# Mutating a minibinder against a DUF985 domain-containing protein

The target was a DUF985 domain-containing protein from Actinomycetota.

Target sequence: MSESGNPDQRPETARRFDLAPHPEGGWFRRTWASGVAVETPGGERPAATCIHYLLTPGEESAWHVVASDEIWLWHGPGTLELRLGGAGDGPGEGESIVLGPDHAGGHVAQGIVPAGVWQTSRLAGDAEVLVTCIVSPGFSFDDWRLAE

Starting binder sequence: MEKALLKLFQQDNGLEYYFIIVGLYMEIRKEMLKSGLYSKEDVRALKKIFYKAAKVYDDYSFKKHQ

Structure prediction before any mutation:
Amino acid sequence: MSESGNPDQRPETARRFDLAPHPEGGWFRRTWASGVAVETPGGERPAATCIHYLLTPGEESAWHVVASDEIWLWHGPGTLELRLGGAGDGPGEGESIVLGPDHAGGHVAQGIVPAGVWQTSRLAGDAEVLVTCIVSPGFSFDDWRLAE
Amino acid sequence: MEKALLKLFQQDNGLEYYFIIVGLYMEIRKEMLKSGLYSKEDVRALKKIFYKAAKVYDDYSFKKHQ
Repeated sequence: MSESGNPDQRPETARRFDLAPHPEGGWFRRTWASGVAVETPGGERPAATCIHYLLTPGEESAWHVVASDEIWLWHGPGTLELRLGGAGDGPGEGESIVLGPDHAGGHVAQGIVPAGVWQTSRLAGDAEVLVTCIVSPGFSFDDWRLAE
Repeated sequence: MEKALLKLFQQDNGLEYYFIIVGLYMEIRKEMLKSGLYSKEDVRALKKIFYKAAKVYDDYSFKKHQ
């Protein structure tokens, strides 16, 4: 990452959508939070939250886990591999979900990560991928952790 | 800490300050894990400190785009 500071050095799509770096990797901005509140074991949360999330070449979403369900909605243009790592203390064996445009080849537009299941993402090619991530109950960094 | 962070992020170069904070968190975390000297609880404590800054920026950014 270049730290010039005066010119905006973010990838073009991150600049266009005004995305900021995510601690797991990639670029994000919260775009919506429900006005409906729900109680969870970790406290009150919005019923759901949405972000834009972007991966560009050379970036990945590091292994992490969230205490809420998460939906990945693919917007392209590239192909993204979302790997699940089970519900243990750290990431283990699990399935992959390929989000992309090749529906005949088994790509899907939507991936679902159940609460408590480890997840990671990477690009399957050279093109960036923009997604919407929906988290329900709504996202809090108190409910999120990276693999140790 | 929250008021000071908000003042920082509201400046013209607030995004650059947020970049620095995220980068420092990731480097400190990496060094803690590499060293073998820190427990999982220690790493989680580091996350809690960073979480305050991330939350402040996230909230600021969300409201700015409303």

All structures and binding outcomes described here came from a model, and none was measured.

## Step 1: D58→N

The binder's D58, in helix 3, lay against target F28 and formed a salt bridge with target R30. Changing it to asparagine was predicted to be harmful. N58 kept F28 but lost R30, and the neighbouring binder D59 lost its bridge to R30 too. Asparagine resembles aspartate in size, so the missing charge was the likely cause. The starting design remained the parent sequence, the best so far and the basis for the next mutation.

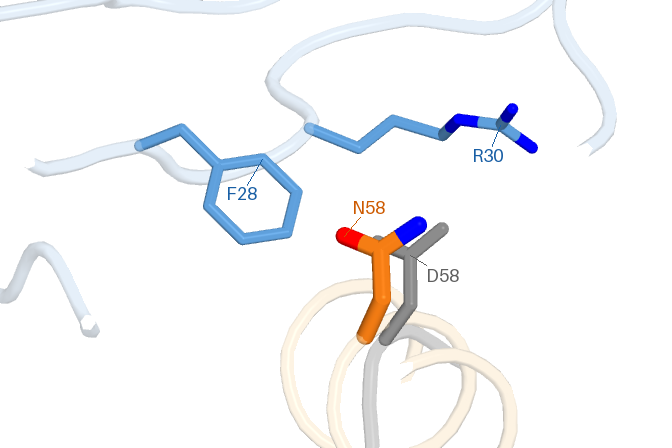
D58→N beside target F28 and R30, with the old side chain in gray, the new one in orange and target residues in blue. Here and below, any dashes link polar atoms that lie close in one sampled model; only those that persist from model to model count as bonds in the text.

## Step 2: Y51→F

In helix 3, binder Y51 touched target F141 and hydrogen-bonded to target D142. Phenylalanine, which lacks the hydroxyl, was predicted to be tolerated, with no gain, and was not kept. Its ring met target P23 and W144 instead, while binder F50 left P23. Either the hydrogen bond was worth little or the new contacts compensated.

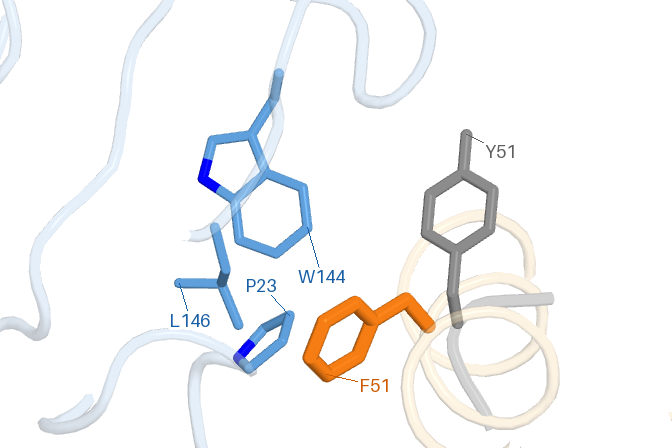
Y51→F near target P23, W144 and L146, with the old binder overlaid on the new pose.

## Step 3: L15→D + D58→A + F62→Y

Binder L15, in helix 2, rested against target R10 and A20. In helix 3, binder D58 paired with target R30, and binder F62 covered the target strand from R30 to A33. Mutating all three was expected to reduce affinity sharply, and the parent sequence stayed. The model could not place the variant reliably. Lost hydrophobic contact and lost charge pairing were plausible causes, but could not be separated.

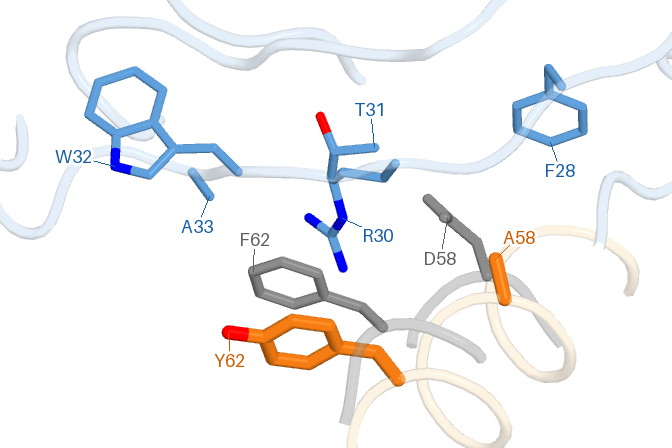
F62→Y and D58→A near target F28 and R30 to A33, with the variant overlaid on the earlier pose.

## Step 4: L15→M + F19→P + F62→M

Binder L15 and F62 changed again, now with F19, a helix 2 residue that touched target M1, R10, P21 and W27. By the model, this variant was far less likely to bind, and it was dropped. M15 made no lasting contact, P19 reached only target P21, and M62 kept target R30 and W32. Binder Y18 also lost its hold on P21. Proline cannot donate a backbone hydrogen bond and may have distorted the helix, though either methionine could have contributed.

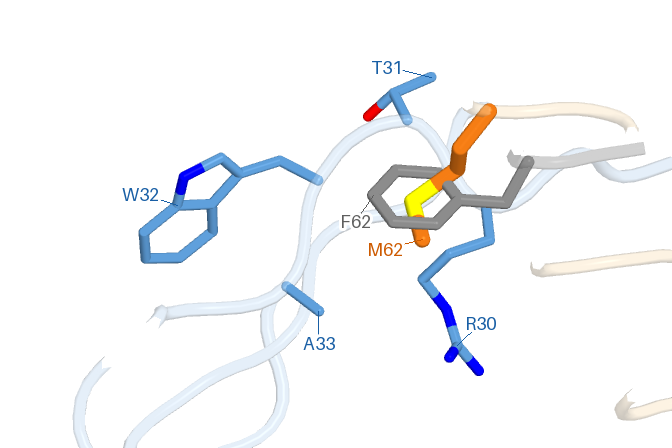
F62→M beside target R30, T31, W32 and A33.

## Step 5: D58→Y

Tyrosine replaced binder D58, the partner of target F28 and R30. The mutation was predicted to be severely damaging and was not kept. No trustworthy bound arrangement emerged. Like asparagine, tyrosine removed the charge, and its bulky ring may also have crowded the target strand.

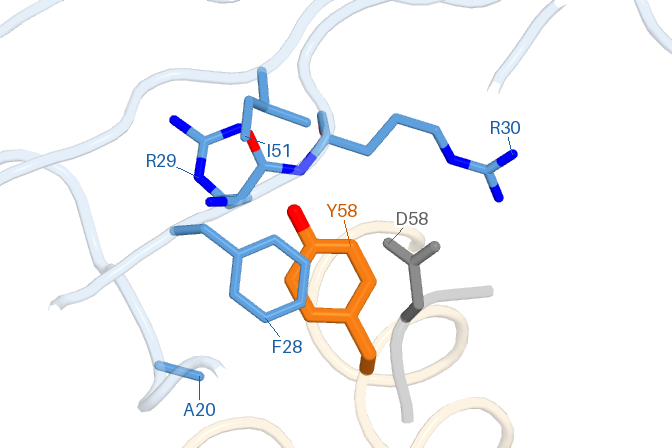
D58→Y near target A20, F28, R29 and R30, with the variant overlaid on the earlier pose.

## Step 6: E16→V

Binder E16, in helix 2, only grazed target S4 and N6. Valine was predicted to be harmless but no better, so the parent sequence stood. V16 had no stable partner, and contact with target P23 passed from binder F50 to A54. The glutamate had probably contributed little.

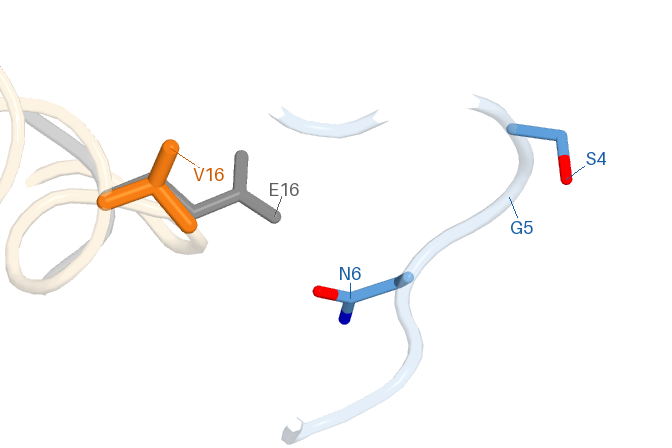
E16→V beside target S4, G5 and N6.

## Step 7: R44→N

Binder R44, in helix 3, formed a salt bridge with E148, the target's last residue. Asparagine was expected neither to help nor to hurt, and was not adopted. The bridge vanished with nothing in its place. Salt bridges at chain ends often add little because they compete with water and restrain a mobile residue, which may have applied here.

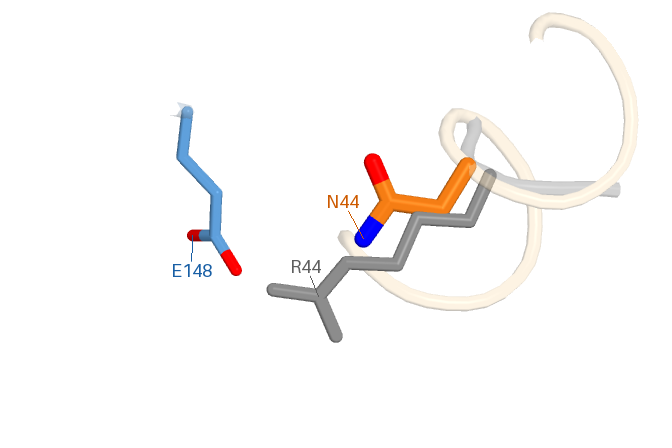
R44→N near target E148, with the old binder overlaid on the new pose.

## Step 8: Y18→T + M26→R + F62→I

In helix 2, binder Y18 lay on target A20 and P21 and hydrogen-bonded to the P21 backbone, while binder M26 brushed target P23. Binder F62 covered target R30 to A33. Together, the replacements were predicted to be very harmful and were discarded. The model found no dependable placement, so contacts could not explain the result. Removing two aromatic rings and adding a charge near a proline could each have mattered.

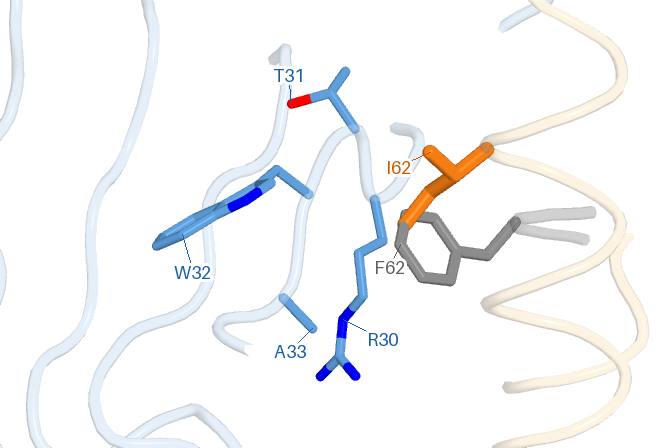
F62→I beside target R30, T31, W32 and A33.

## Step 9: F19→I

Binder F19, whose ring reached target M1, R10, P21 and W27, became isoleucine. This was expected to enhance affinity greatly, and the variant became the parent sequence. I19 touched only target P21. Elsewhere, binder K55 gained target F141 and binder F50 lost target P23. These contacts did not readily explain so large a change, although a smaller hydrophobic side chain may have let the helices settle more comfortably.

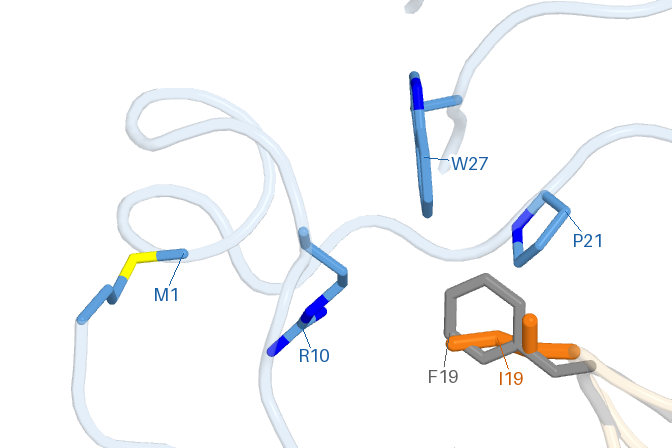
F19→I among target M1, R10, P21 and W27.

## Step 10: L15→E

Glutamate replaced binder L15, which had leaned on target R10 and A20. The mutation was expected to hurt badly and was left behind. E15 sat close to the negatively charged target D18, and further along the helix, binder Y25 and R29 lost target L146. Repulsion between like charges, added to the loss of a hydrophobic contact, probably shifted helix 2.

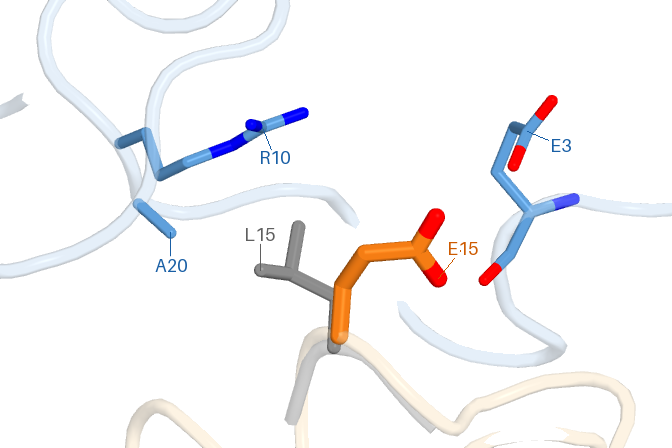
L15→E near target E3, R10 and A20.

## Step 11: Y25→K

In the parent sequence, Y25 of helix 2 contacted target P23 and L146. With lysine there, the design was less likely to bind, by the model, so tyrosine stayed. K25 only skimmed P23, binder R29 lost target L146 and A147, and binder K40 lost target E148. The broad ring seemed to support contact with the target's C-terminal end in a way that a flexible, charged chain could not.

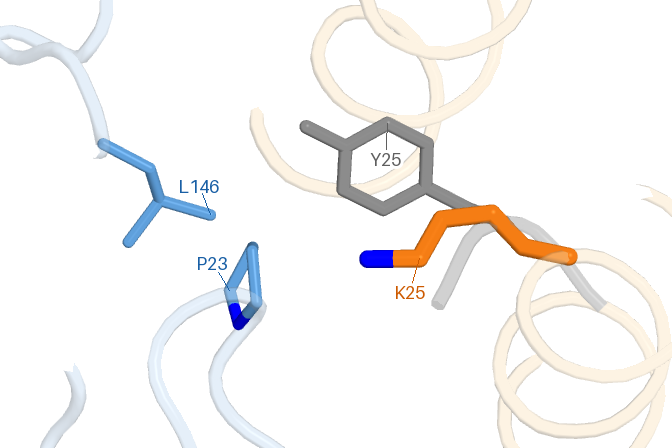
Y25→K beside target P23 and L146.

## Step 12: Y18→F

Binder Y18 touched target A20 and P21 and hydrogen-bonded to the P21 backbone. Removing its hydroxyl was predicted to be damaging, and the parent sequence was retained. F18 kept both ring contacts but lost the hydrogen bond, the simplest explanation for the decline. Binder K64 also lost its salt bridge to target D18.

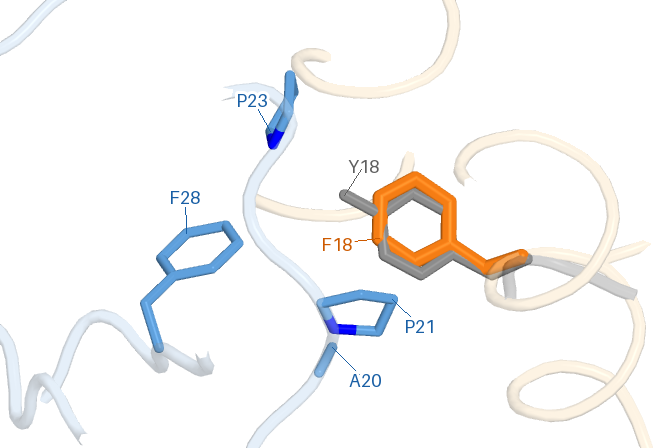
Y18→F among target A20, P21, P23 and F28.

## Step 13: L15→F

Binder L15, against target R10 and A20, was enlarged to phenylalanine. This was expected to reduce affinity and was not carried forward. F15 kept those neighbours and added target P21, while the bridge from binder K64 to target D18 disappeared. The ring may have been too bulky for the site, a reminder that more contact need not mean a better fit.

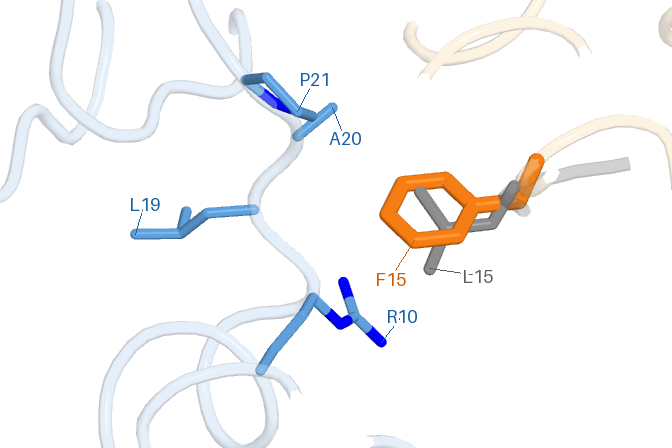
L15→F among target R10, L19, A20 and P21.

## Step 14: R29→V + L33→V + D58→E

In helix 2, binder R29 touched target L146 and hydrogen-bonded to the backbone of target A147, while binder L33 just reached target E148. Binder D58 paired with target R30. The combined mutations were predicted to be harmful and were dropped. E58 preserved the salt bridge, but neither valine held the target. Binder Y25 lost target L146, and binder K47 lost target W144, suggesting that the trouble lay at the target's C-terminal end.

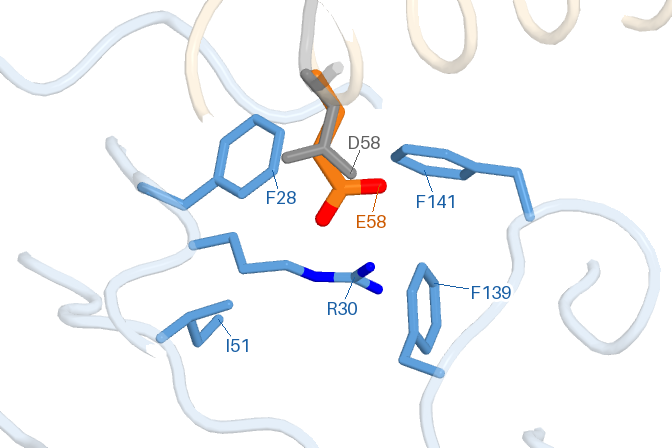
D58→E near target F28, R30, F139 and F141.

## Step 15: D58→E

Here binder D58, the partner of target R30, changed alone. Glutamate was predicted to be tolerated, without a gain that would displace the parent sequence. E58 bridged to R30 and touched target F28, though binder D59 lost its own bridge. Charge therefore seemed more important than exact length, and the valines became the likelier cause of the decline in step 14.

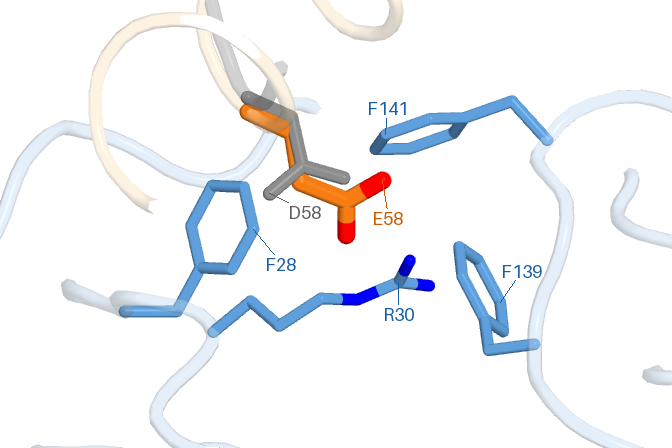
D58→E beside target F28, R30, F139 and F141.

## Step 16: Y51→I

Binder Y51 lay against target F141 and D142, hydrogen-bonding to the latter. Isoleucine was predicted to be advantageous and joined the parent sequence. I51 kept both neighbours without the bond, and binder F50 regained target P23. Since phenylalanine had made no difference earlier, the compact, branched shape probably mattered more than removing the hydroxyl. Binder Y25 lost target L146, and binder Y18 lost its hydrogen bond to target P21, so neither interaction appeared indispensable.

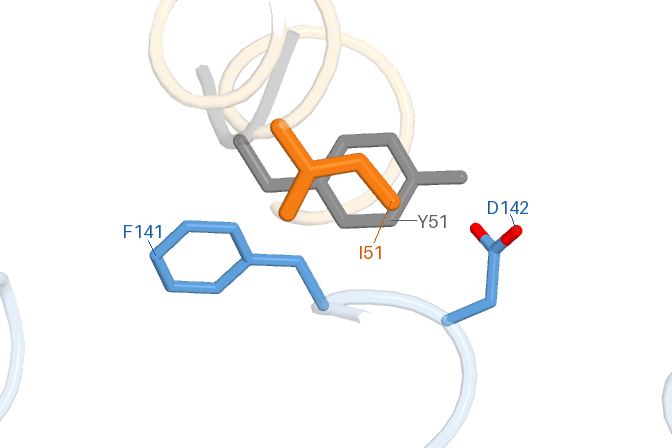
Y51→I beside target F141 and D142.

## Step 17: E16→Q

By now, binder E16 touched target N6 and hydrogen-bonded to it. Glutamine left the design about as likely to bind, by the model, and the parent sequence did not change. Q16 made only glancing contact with target P7 and D8. As with valine, little seemed to depend on this position.

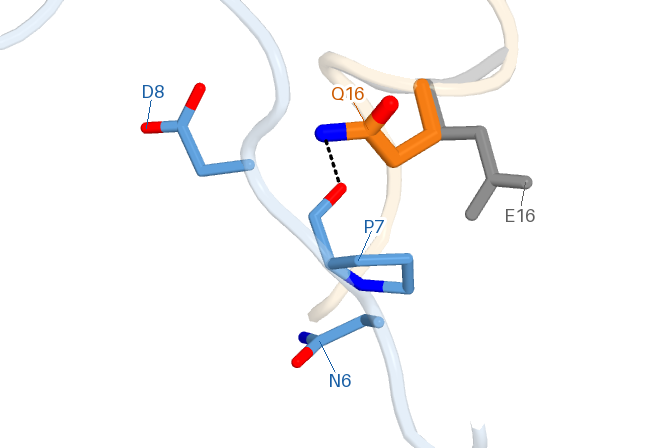
E16→Q near target N6, P7 and D8.

## Step 18: E16→Q + K47→D + F50→M

Binder E16 contacted target N6. In helix 3, binder K47 touched target W144 and hydrogen-bonded to the backbones of target F141 and W144, while binder F50 rested on target P23. Together, the mutations were predicted to be helpful, and all were kept.

Q16 touched N6 and M50 held P23, but D47 had no steady partner. Binder I19 gained target R10 and W27, and binder Y25 recovered target L146, although binder K64 lost its bridge to target D18. Better seating of helix 2 may have outweighed the lost bonds. E16→Q alone had been neutral, which pointed to the other mutations or the combination without singling out either.

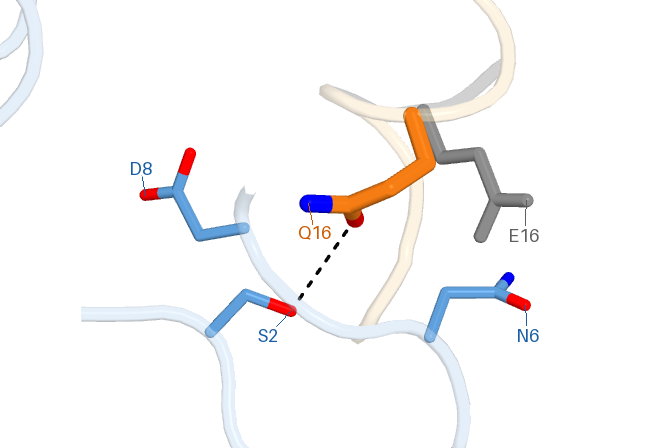
E16→Q near target S2, N6 and D8.

## The resulting design: E16→Q + F19→I + K47→D + F50→M + Y51→I

The best design combined the mutations of steps 9, 16 and 18. By the model, it was far more likely to bind than the starting design, and its interface was predicted with confidence.

Final binder sequence: MEKALLKLFQQDNGLQYYIIIVGLYMEIRKEMLKSGLYSKEDVRALDKIMIKAAKVYDDYSFKKHQ

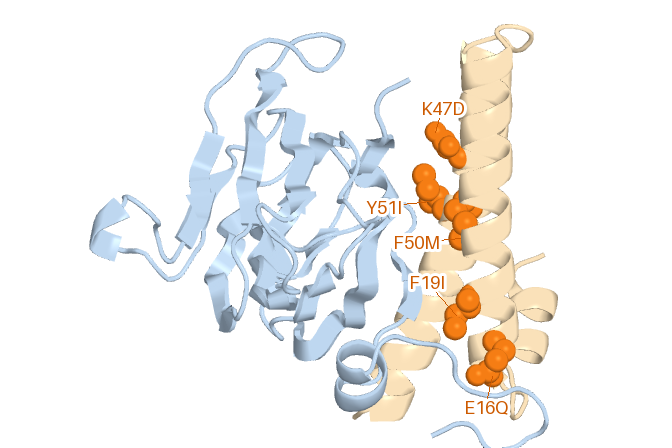
The whole final complex, with the target in pale blue, the binder in pale orange and the side chains that differ from the start as orange spheres.

## What this target wants from a binder

Along binder helix 2, the predictions favored medium-sized aliphatic side chains, L15 and I19, against the target patch formed by R10, A20, P21 and W27. They preferred tyrosine at binder position 18, over target A20 and P21, and at position 25, spanning target P23 and L146. Binder R29 seemed worth keeping for its reach to target L146 and A147, although it was never changed alone.

Along helix 3, they favored isoleucine at binder position 51, by target F141, and a negative charge at position 58, either aspartate or glutamate, facing target R30. Binder F62 covered target R30 to A33, and every variant lacking it fared much worse, though each carried other mutations. Binder D47 and M50 were supported only as a group with Q16, while positions 16 and 44 accepted the substitutions tried.

The predictions argued against an acid at binder position 15, near target D18, and against phenylalanine at 15 or 19, lysine at 25 and an uncharged residue at 58. Proline within helix 2 was probably also best avoided.